# Designing a minibinder for the bacterial phosphocarrier protein NPr

Target, NPr: MTKCTLKIVNEKGLHARASAKLVEVVEAFDAQAEVAKDGMSASGDSIMGLLMLAASKGTFIDVETSGPDAEALAEALTALVADKFGEGA

Starting binder: SRAERLIEEVLRRLRGVDFDEFEERVKDYLSRRFRDRRFQRLVEEIAEVFRNSRSAEEVRRRVDAILERYAGGYPEEAREVLLINILYEFLELL

Predicted complex (target, then binder):
């Protein structure tokens, strides 16, 4: 339903802690997310899948959200990534 | 390989550490950060490999077997990334 492309801007990229925060955000909404990079995809609630995407700083992830809260989730994920997953760097 | 270098570093740091204390740090960290129980079990199993392994080669064999069970449907390159992320977390705790 909702699609966006997000640039990874934090130093460590989509590592364990960042992935955990992404999952936490997804689980706060009545919605689902699929996160994709370079022909691979992972559910936004799968930390192993997210880690295996290997989304490092400077790379892009494609996010598709669906469900009743799809737009709100997409906005929240956009904000989370832009905020460097809360990592300051 | 990077994974092997990280394994060697984890082994080196563990020489001066009570393994039960390290294991408790791992469990505490996992419970605070992750609700994914399958991921928690994966990390705990990989940590346990270090309890009695004496070389990076032995750790690598045992970890590869664990990764095959949890992520055997994924390319070897993807499983390597997963392992590297886990090893960095261990180093943060040591």
């Amino acid at each position: 339903m909702t699609k966006c492309t997000l640039k990874i801007v934090n130093e460590k990229g989509l590592h364990a802690r960042a992935s955990a925060k992404l999952v936490e955000v997804v689980e706060a909404f009545d919605a689902q997310a699929e996160v994709a990079k370079d022909g691979m995809s992972a559910s936004g609630d799968s930390i192993m899948g997210l880690l295996m995407l290997a989304a490092s700083k400077g790379t892009f992830i494609d996010v598709e959200t669906s469900g009743p809260d799809a737009e709100a989730l997409a906005e929240a994920l956009t904000a989370l990534v832009a905020d460097k997953f809360g990592e300051g760097a | 390989s990077r994974a092997e270098r990280l394994i060697e570093e984890v082994l080196r740091r563990l020489r001066g550490v009570d393994f039960d204390e390290f294991e408790e740090r791992v469990k505490d960290y996992l419970s605070r950060r992750f609700r994914d129980r399958r991921f928690q079990r994966l990390v705990e199993e990989i940590a346990e490999v270090f309890r009695n392994s004496r070389s990076a080669e032995e750790v690598r064999r045992r970890v590869d077997a664990i990764l095959e069970r949890y992520a055997g449907g994924y390319p070897e390159e993807a499983r390597e990334v997963l392992l590297i992320n886990i090893l960095y977390e261990f180093l943060e705790l040591l």

All structures and binding effects described here are computed, not measured.

## Y74Q

Problem: Determine whether the Y74Q mutant is predicted to retain, exceed or fall short of the binding of the starting design.

Solution: It exceeds it in the prediction and becomes the running best. Binder position 74 lies in a loop, where both tyrosine and glutamine rest against target M52. The aromatic ring seems unnecessary, though the unchanged contact does not explain the gain.

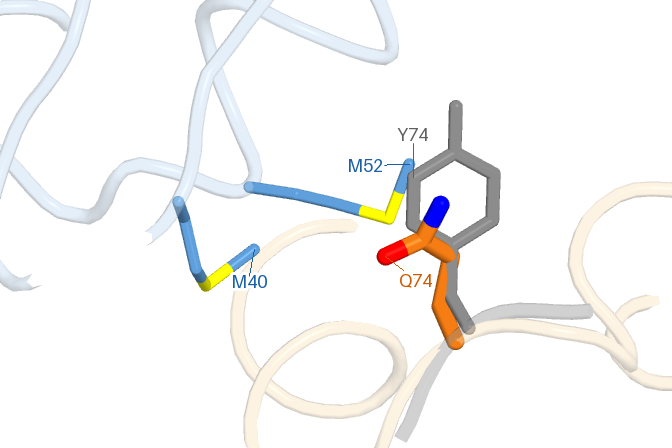
Y74Q near target M40 and M52, with the old side chain gray, the new one orange and target residues blue. In every panel, a dashed line is a polar contact in that particular model; only those that persist from model to model count as bonds in the text.

## Y29W, F34V, Q74M and L82Y

Problem: Is the binder predicted to bind better with Y29W, F34V, Q74M and L82Y?

Solution: No, far worse, and no reliable complex emerges. In the running best, the binder's loop residue F34 covers target A16, A20 and I47, while L82 in helix 5 meets target M48, L51 and M52. Valine may be too short for the first patch and tyrosine too bulky for the second. Binder Y29, with no steady contact, and Q74, beside target M52, also change, so the cause is unresolved.

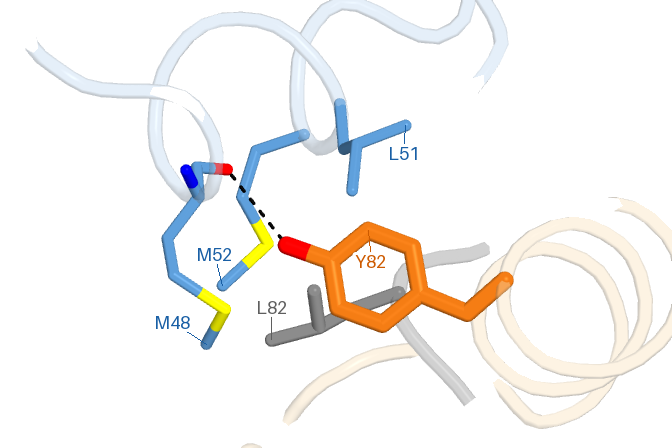
L82Y with target M48, L51 and M52.

## F34W and N85F

Problem: In the model, does the F34W, N85F mutant bind more tightly than the running best?

Solution: No; predicted binding is much weaker, and the binder cannot be placed with confidence. Both replacements add bulk at existing contacts: binder F34 against target A16, A20 and I47, and binder N85, in helix 5, against target L51. Either larger side chain could crowd the interface.

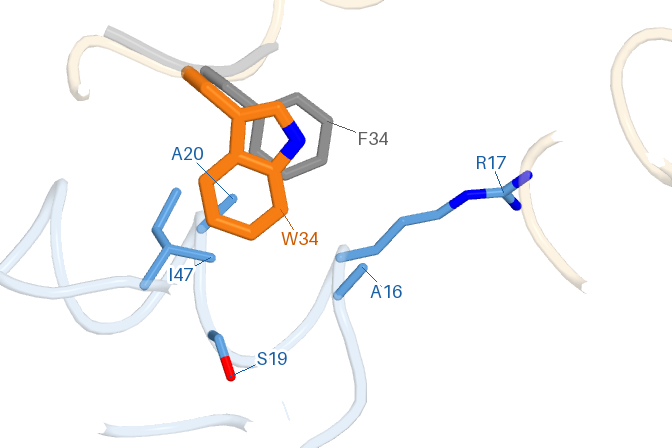
F34W, laid onto the earlier design's pose, with target A16, R17, A20 and I47.

## Q40E, L42M, A78N and N85D

Problem: Is the mutant with Q40E, L42M, A78N and N85D predicted to improve on the running best?

Solution: No, it is a large step backward, with no dependable binding arrangement. Before the change, binder L42 in helix 3 touches target M48, A78 touches target M52 and N85 touches target L51; binder Q40 has no consistent partner. An amide at 78 and a charge at 85 may suit these greasy neighbours poorly, but neither is tested alone.

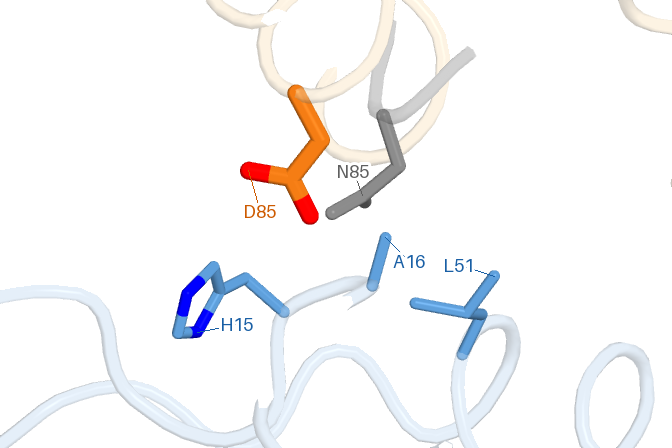
N85D with target H15, A16 and L51.

## Q74A and E92V

Problem: Does the Q74A, E92V mutant retain less predicted affinity than the running best?

Solution: No, it retains about the same and is not carried forward. Alanine at binder position 74 still reaches target M52, suggesting that a long side chain is dispensable. In the binder's helix 5, E92 only grazes target K12 and its replacement only grazes target R17, so little seems to be at stake there in this design.

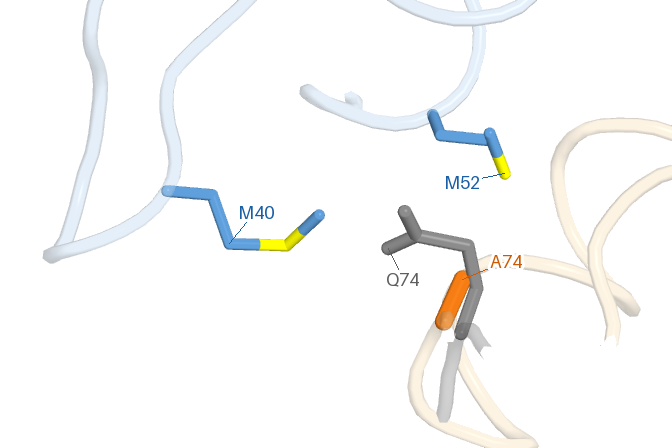
Q74A near target M40 and M52.

## F34Y, D36Y, F39Y and V81Y

Problem: Do F34Y, D36Y, F39Y and V81Y make the binder stick better in the model?

Solution: No, they make predicted binding far worse and leave the binder's placement uncertain. Binder F39, in helix 3, normally sits against target I47, M48 and L51. Tyrosine here or at 34 brings a hydroxyl to a nonpolar surface. The other rings replace the binder's smaller D36, at the edge of target D45, S46 and I47, and V81, against target A54. Both polarity and crowding could contribute.

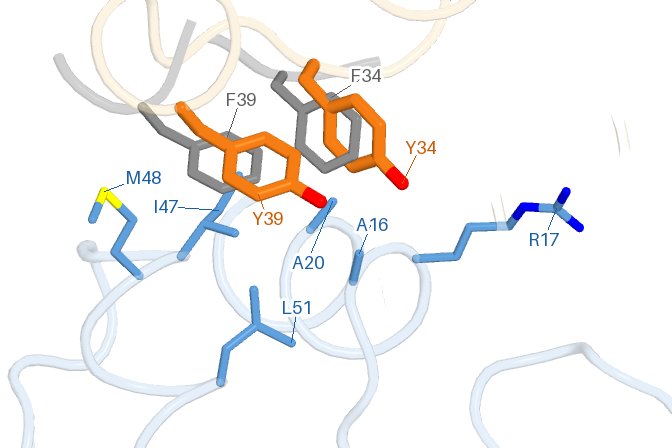
F34Y and F39Y with target A16, A20, I47, M48 and L51.

## R38A and R79F

Problem: Determine whether the R38A, R79F mutant is expected to retain, exceed or fall short of the binding of the running best.

Solution: It falls far short in the prediction. Binder R38, in helix 3, lies against target M48, which alanine scarcely reaches. In helix 5, binder R79 brushes target M52, whereas phenylalanine finds no lasting contact. Lost packing around the methionines may matter, as may the removal of positive charge.

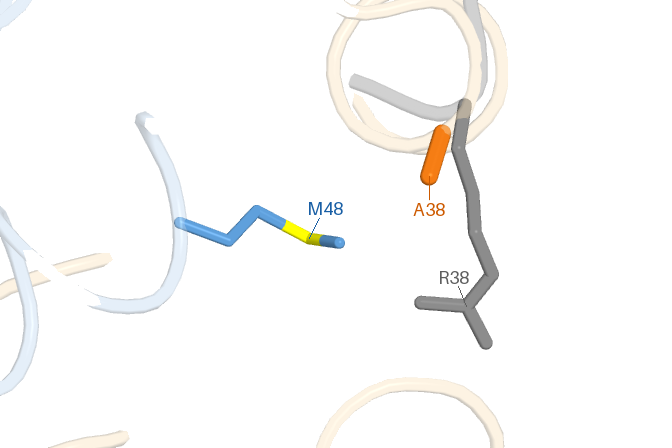
R38A beside target M48.

## F39M

Problem: Is the binder predicted to bind better with F39M?

Solution: No, far worse, and the model no longer settles on a trustworthy complex. This single replacement isolates binder F39, whose ring fits against target I47, M48 and L51. Methionine is also hydrophobic, so the patch probably needs the broad, rigid shape of phenylalanine as well as its greasiness.

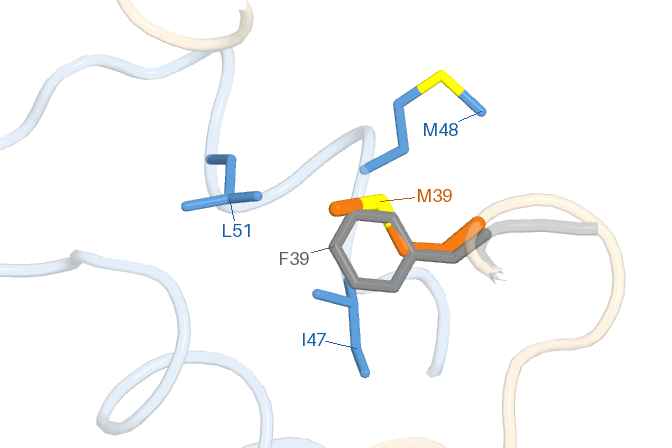
F39M with target I47, M48 and L51.

## R79F and E89W

Problem: In the model, does the R79F, E89W mutant bind more tightly than the running best?

Solution: No; predicted binding is much weaker, without a convincing docked structure. Binder E89, in helix 5, rests on target A16, where tryptophan may not fit. Binder R79 barely reaches target M52, yet R79F appears in both this mutant and the preceding poor pair with R38A, so it remains a suspect too.

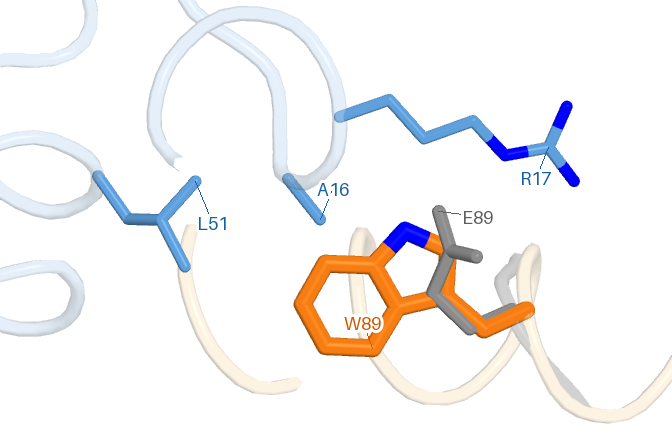
E89W, laid onto the earlier design's pose, with target A16, R17 and L51.

## F34Q and F39L

Problem: Is the F34Q, F39L mutant predicted to improve on the running best?

Solution: No, it is a major step backward, and its position on the target is unreliable. The binder gives up both rings that flank target I47. Glutamine brings polarity to target A16 and A20, and leucine offers less surface to target M48 and L51. Given the F39M result, losing the ring at 39 might be enough.

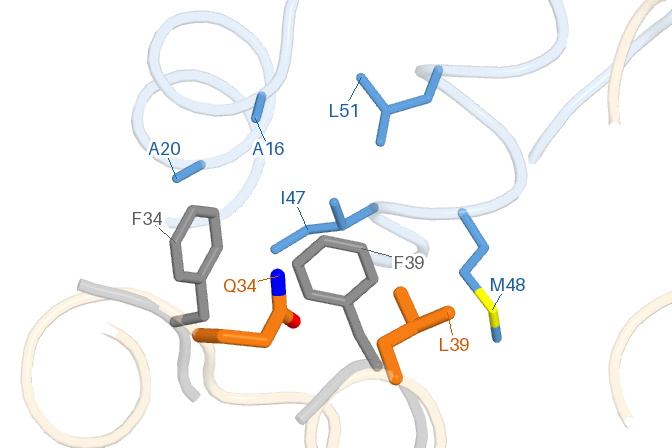
F34Q and F39L, laid onto the earlier design's pose, with target A16, A20, I47, M48 and L51.

## R33E and V81A

Problem: Does the R33E, V81A mutant retain less predicted affinity than the running best?

Solution: No, it holds far more and becomes the running best. Binder R33, in helix 2, only skims target A20, but in the starting model it lies near the positive target residues R17 and K21. Glutamate, which skims R17 and A20, may relieve that repulsion. Binder A81 keeps valine's contact with target A54 and adds M52, while binder A78 gains target M40, suggesting that helix 5 settles closer. The credit cannot be divided between the replacements.

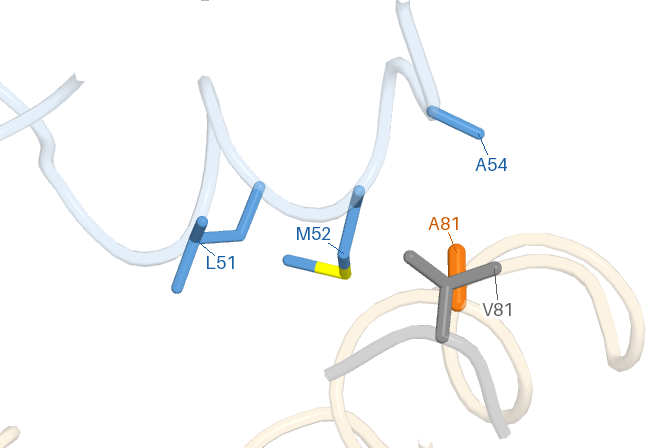
V81A with target L51, M52 and A54.

## D36Q

Problem: Does D36Q make the binder stick better in the model?

Solution: No, predicted binding stays roughly where it is, and the running best stands. Glutamine in this binder loop keeps aspartate's packing on target I47 and adds hydrogen bonds to the backbone of target D45 and I47. Such bonds may do little more than replace those made with water.

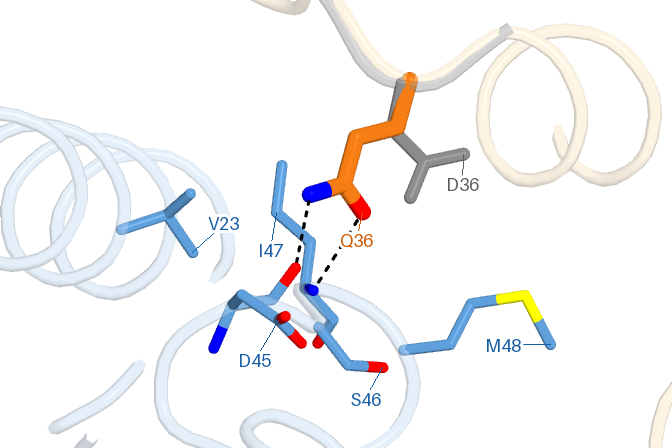
D36Q with target D45, S46 and I47.

## E92D

Problem: Determine whether the E92D mutant is predicted to retain, exceed or fall short of the binding of the running best.

Solution: It roughly retains it in the prediction and is not adopted. In the running best, binder E92 now forms salt bridges with target K12 and R17. The shorter aspartate keeps them, perhaps because those long, flexible partners can adjust.

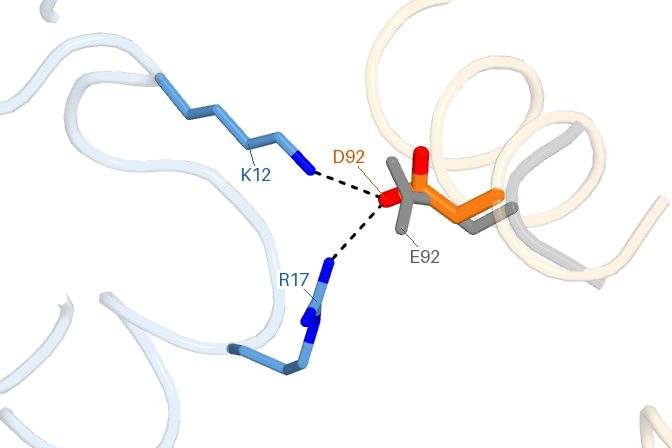
E92D with target K12 and R17.

## L6V

Problem: Is the binder predicted to bind better with L6V?

Solution: No, about the same, so L6 stays. This position is in the binder's helix 1, and neither side chain makes a steady contact with the target. A modest change away from the interface appears to be tolerated.

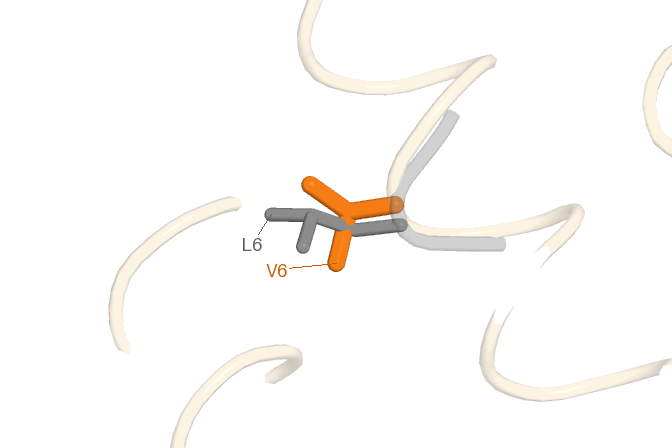
L6V, with no target residue close enough to be drawn.

## D36L and E89Y

Problem: In the model, does the D36L, E89Y mutant bind more tightly than the running best?

Solution: No; predicted binding is much weaker. Binder L36 still meets target I47 and Y89 still meets target A16, but the salt bridge from binder E89 to target R17 disappears. A new hydrogen bond from binder N85 to the backbone of target L51 does not make up the difference. The lost charge pair is a plausible cause, though leucine at 36 may also sit badly near the target's polar backbone.

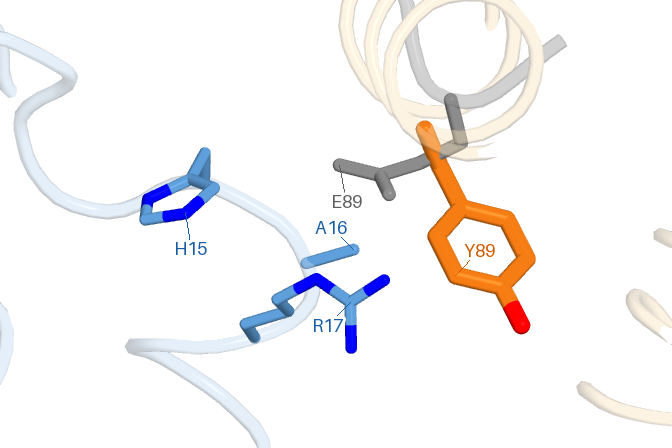
E89Y with target H15, A16 and R17.

## L82M

Problem: Is the L82M mutant predicted to improve on the running best?

Solution: No, it is a step backward. Methionine reaches the same target residues as leucine: M48, L51 and M52. Nearby, binder A81 loses target M52 and binder N85 gains target H15, hinting that helix 5 shifts. Compact, branched leucine probably fits this patch better.

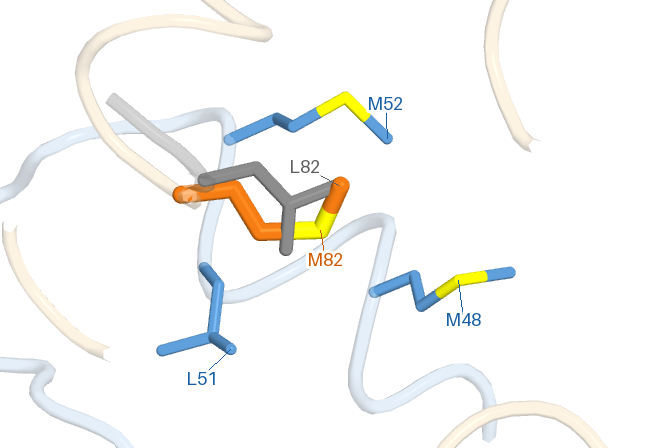
L82M with target M48, L51 and M52.

## S31R, E33F, F34M and D36Q

Problem: Does the mutant with S31R, E33F, F34M and D36Q retain less predicted affinity than the running best?

Solution: No, it holds more and becomes the running best. Binder F33 packs against target R17, whose flat, charged end suits an aromatic ring. Binder M34 keeps target A16 and A20, trading I47 for R17. Binder Q36 again bonds to the backbone of target D45 and I47, while position 31, in helix 2, still has no steady contact.

Elsewhere, binder Y70 gains target M48 and N85 bonds to the backbone of target L51. Binder A78 loses target M40, and E89 and E92 lose their salt bridges to target R17. Since D36Q alone changes little, the repacking around R17 is a plausible, unproven source of the gain.

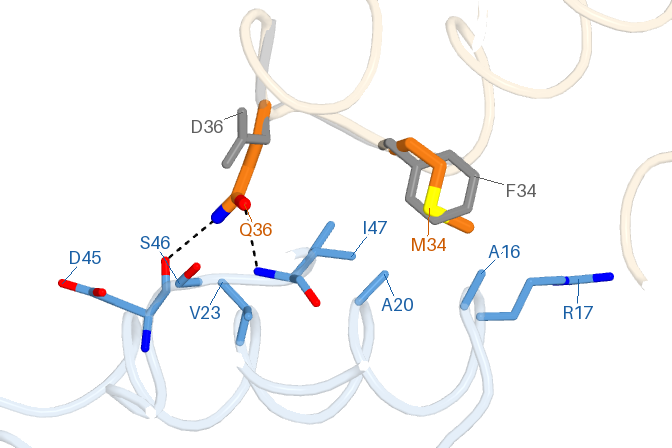
F34M and D36Q with target A16, R17, A20, D45 and I47.

## The overall best design

The best design carries S31R, R33F, F34M, D36Q, Y74Q and V81A. It is predicted to bind far better than the start, with a confidently modelled interface.

Final binder: SRAERLIEEVLRRLRGVDFDEFEERVKDYLRRFMRQRRFQRLVEEIAEVFRNSRSAEEVRRRVDAILERYAGGQPEEAREALLINILYEFLELL

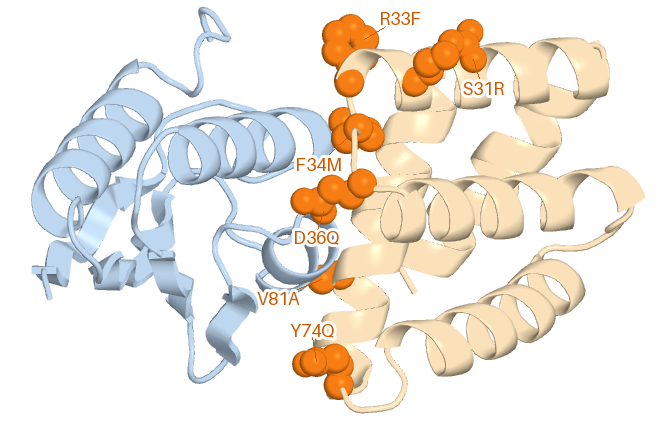
The final complex, with the target pale blue, the binder pale orange and side chains that differ from the start as orange spheres.

## What this target wants from a binder

The predictions favor close hydrophobic packing on target I47, M48, L51 and M52. Binder F39 and L82 have the clearest support, since methionine at either position lowers predicted binding. Binder L42, Y70 and A71 surround them, with small alanines at 78 and 81 and glutamine preferred over tyrosine at 74.

Around target A16, R17 and A20, the predictions favor phenylalanine or methionine at binder position 34, and designs with glutamate or phenylalanine rather than arginine at 33. At the polar rim, the best model uses binder Q36 and N85 to bond to the target backbone, E89 to bond to target H15, and E92 to pair with target K12.

The predictions disfavor losing the ring at binder position 39. They also caution against aromatics at 79, 81, 82, 85 and 89, although each of these appears only alongside other replacements.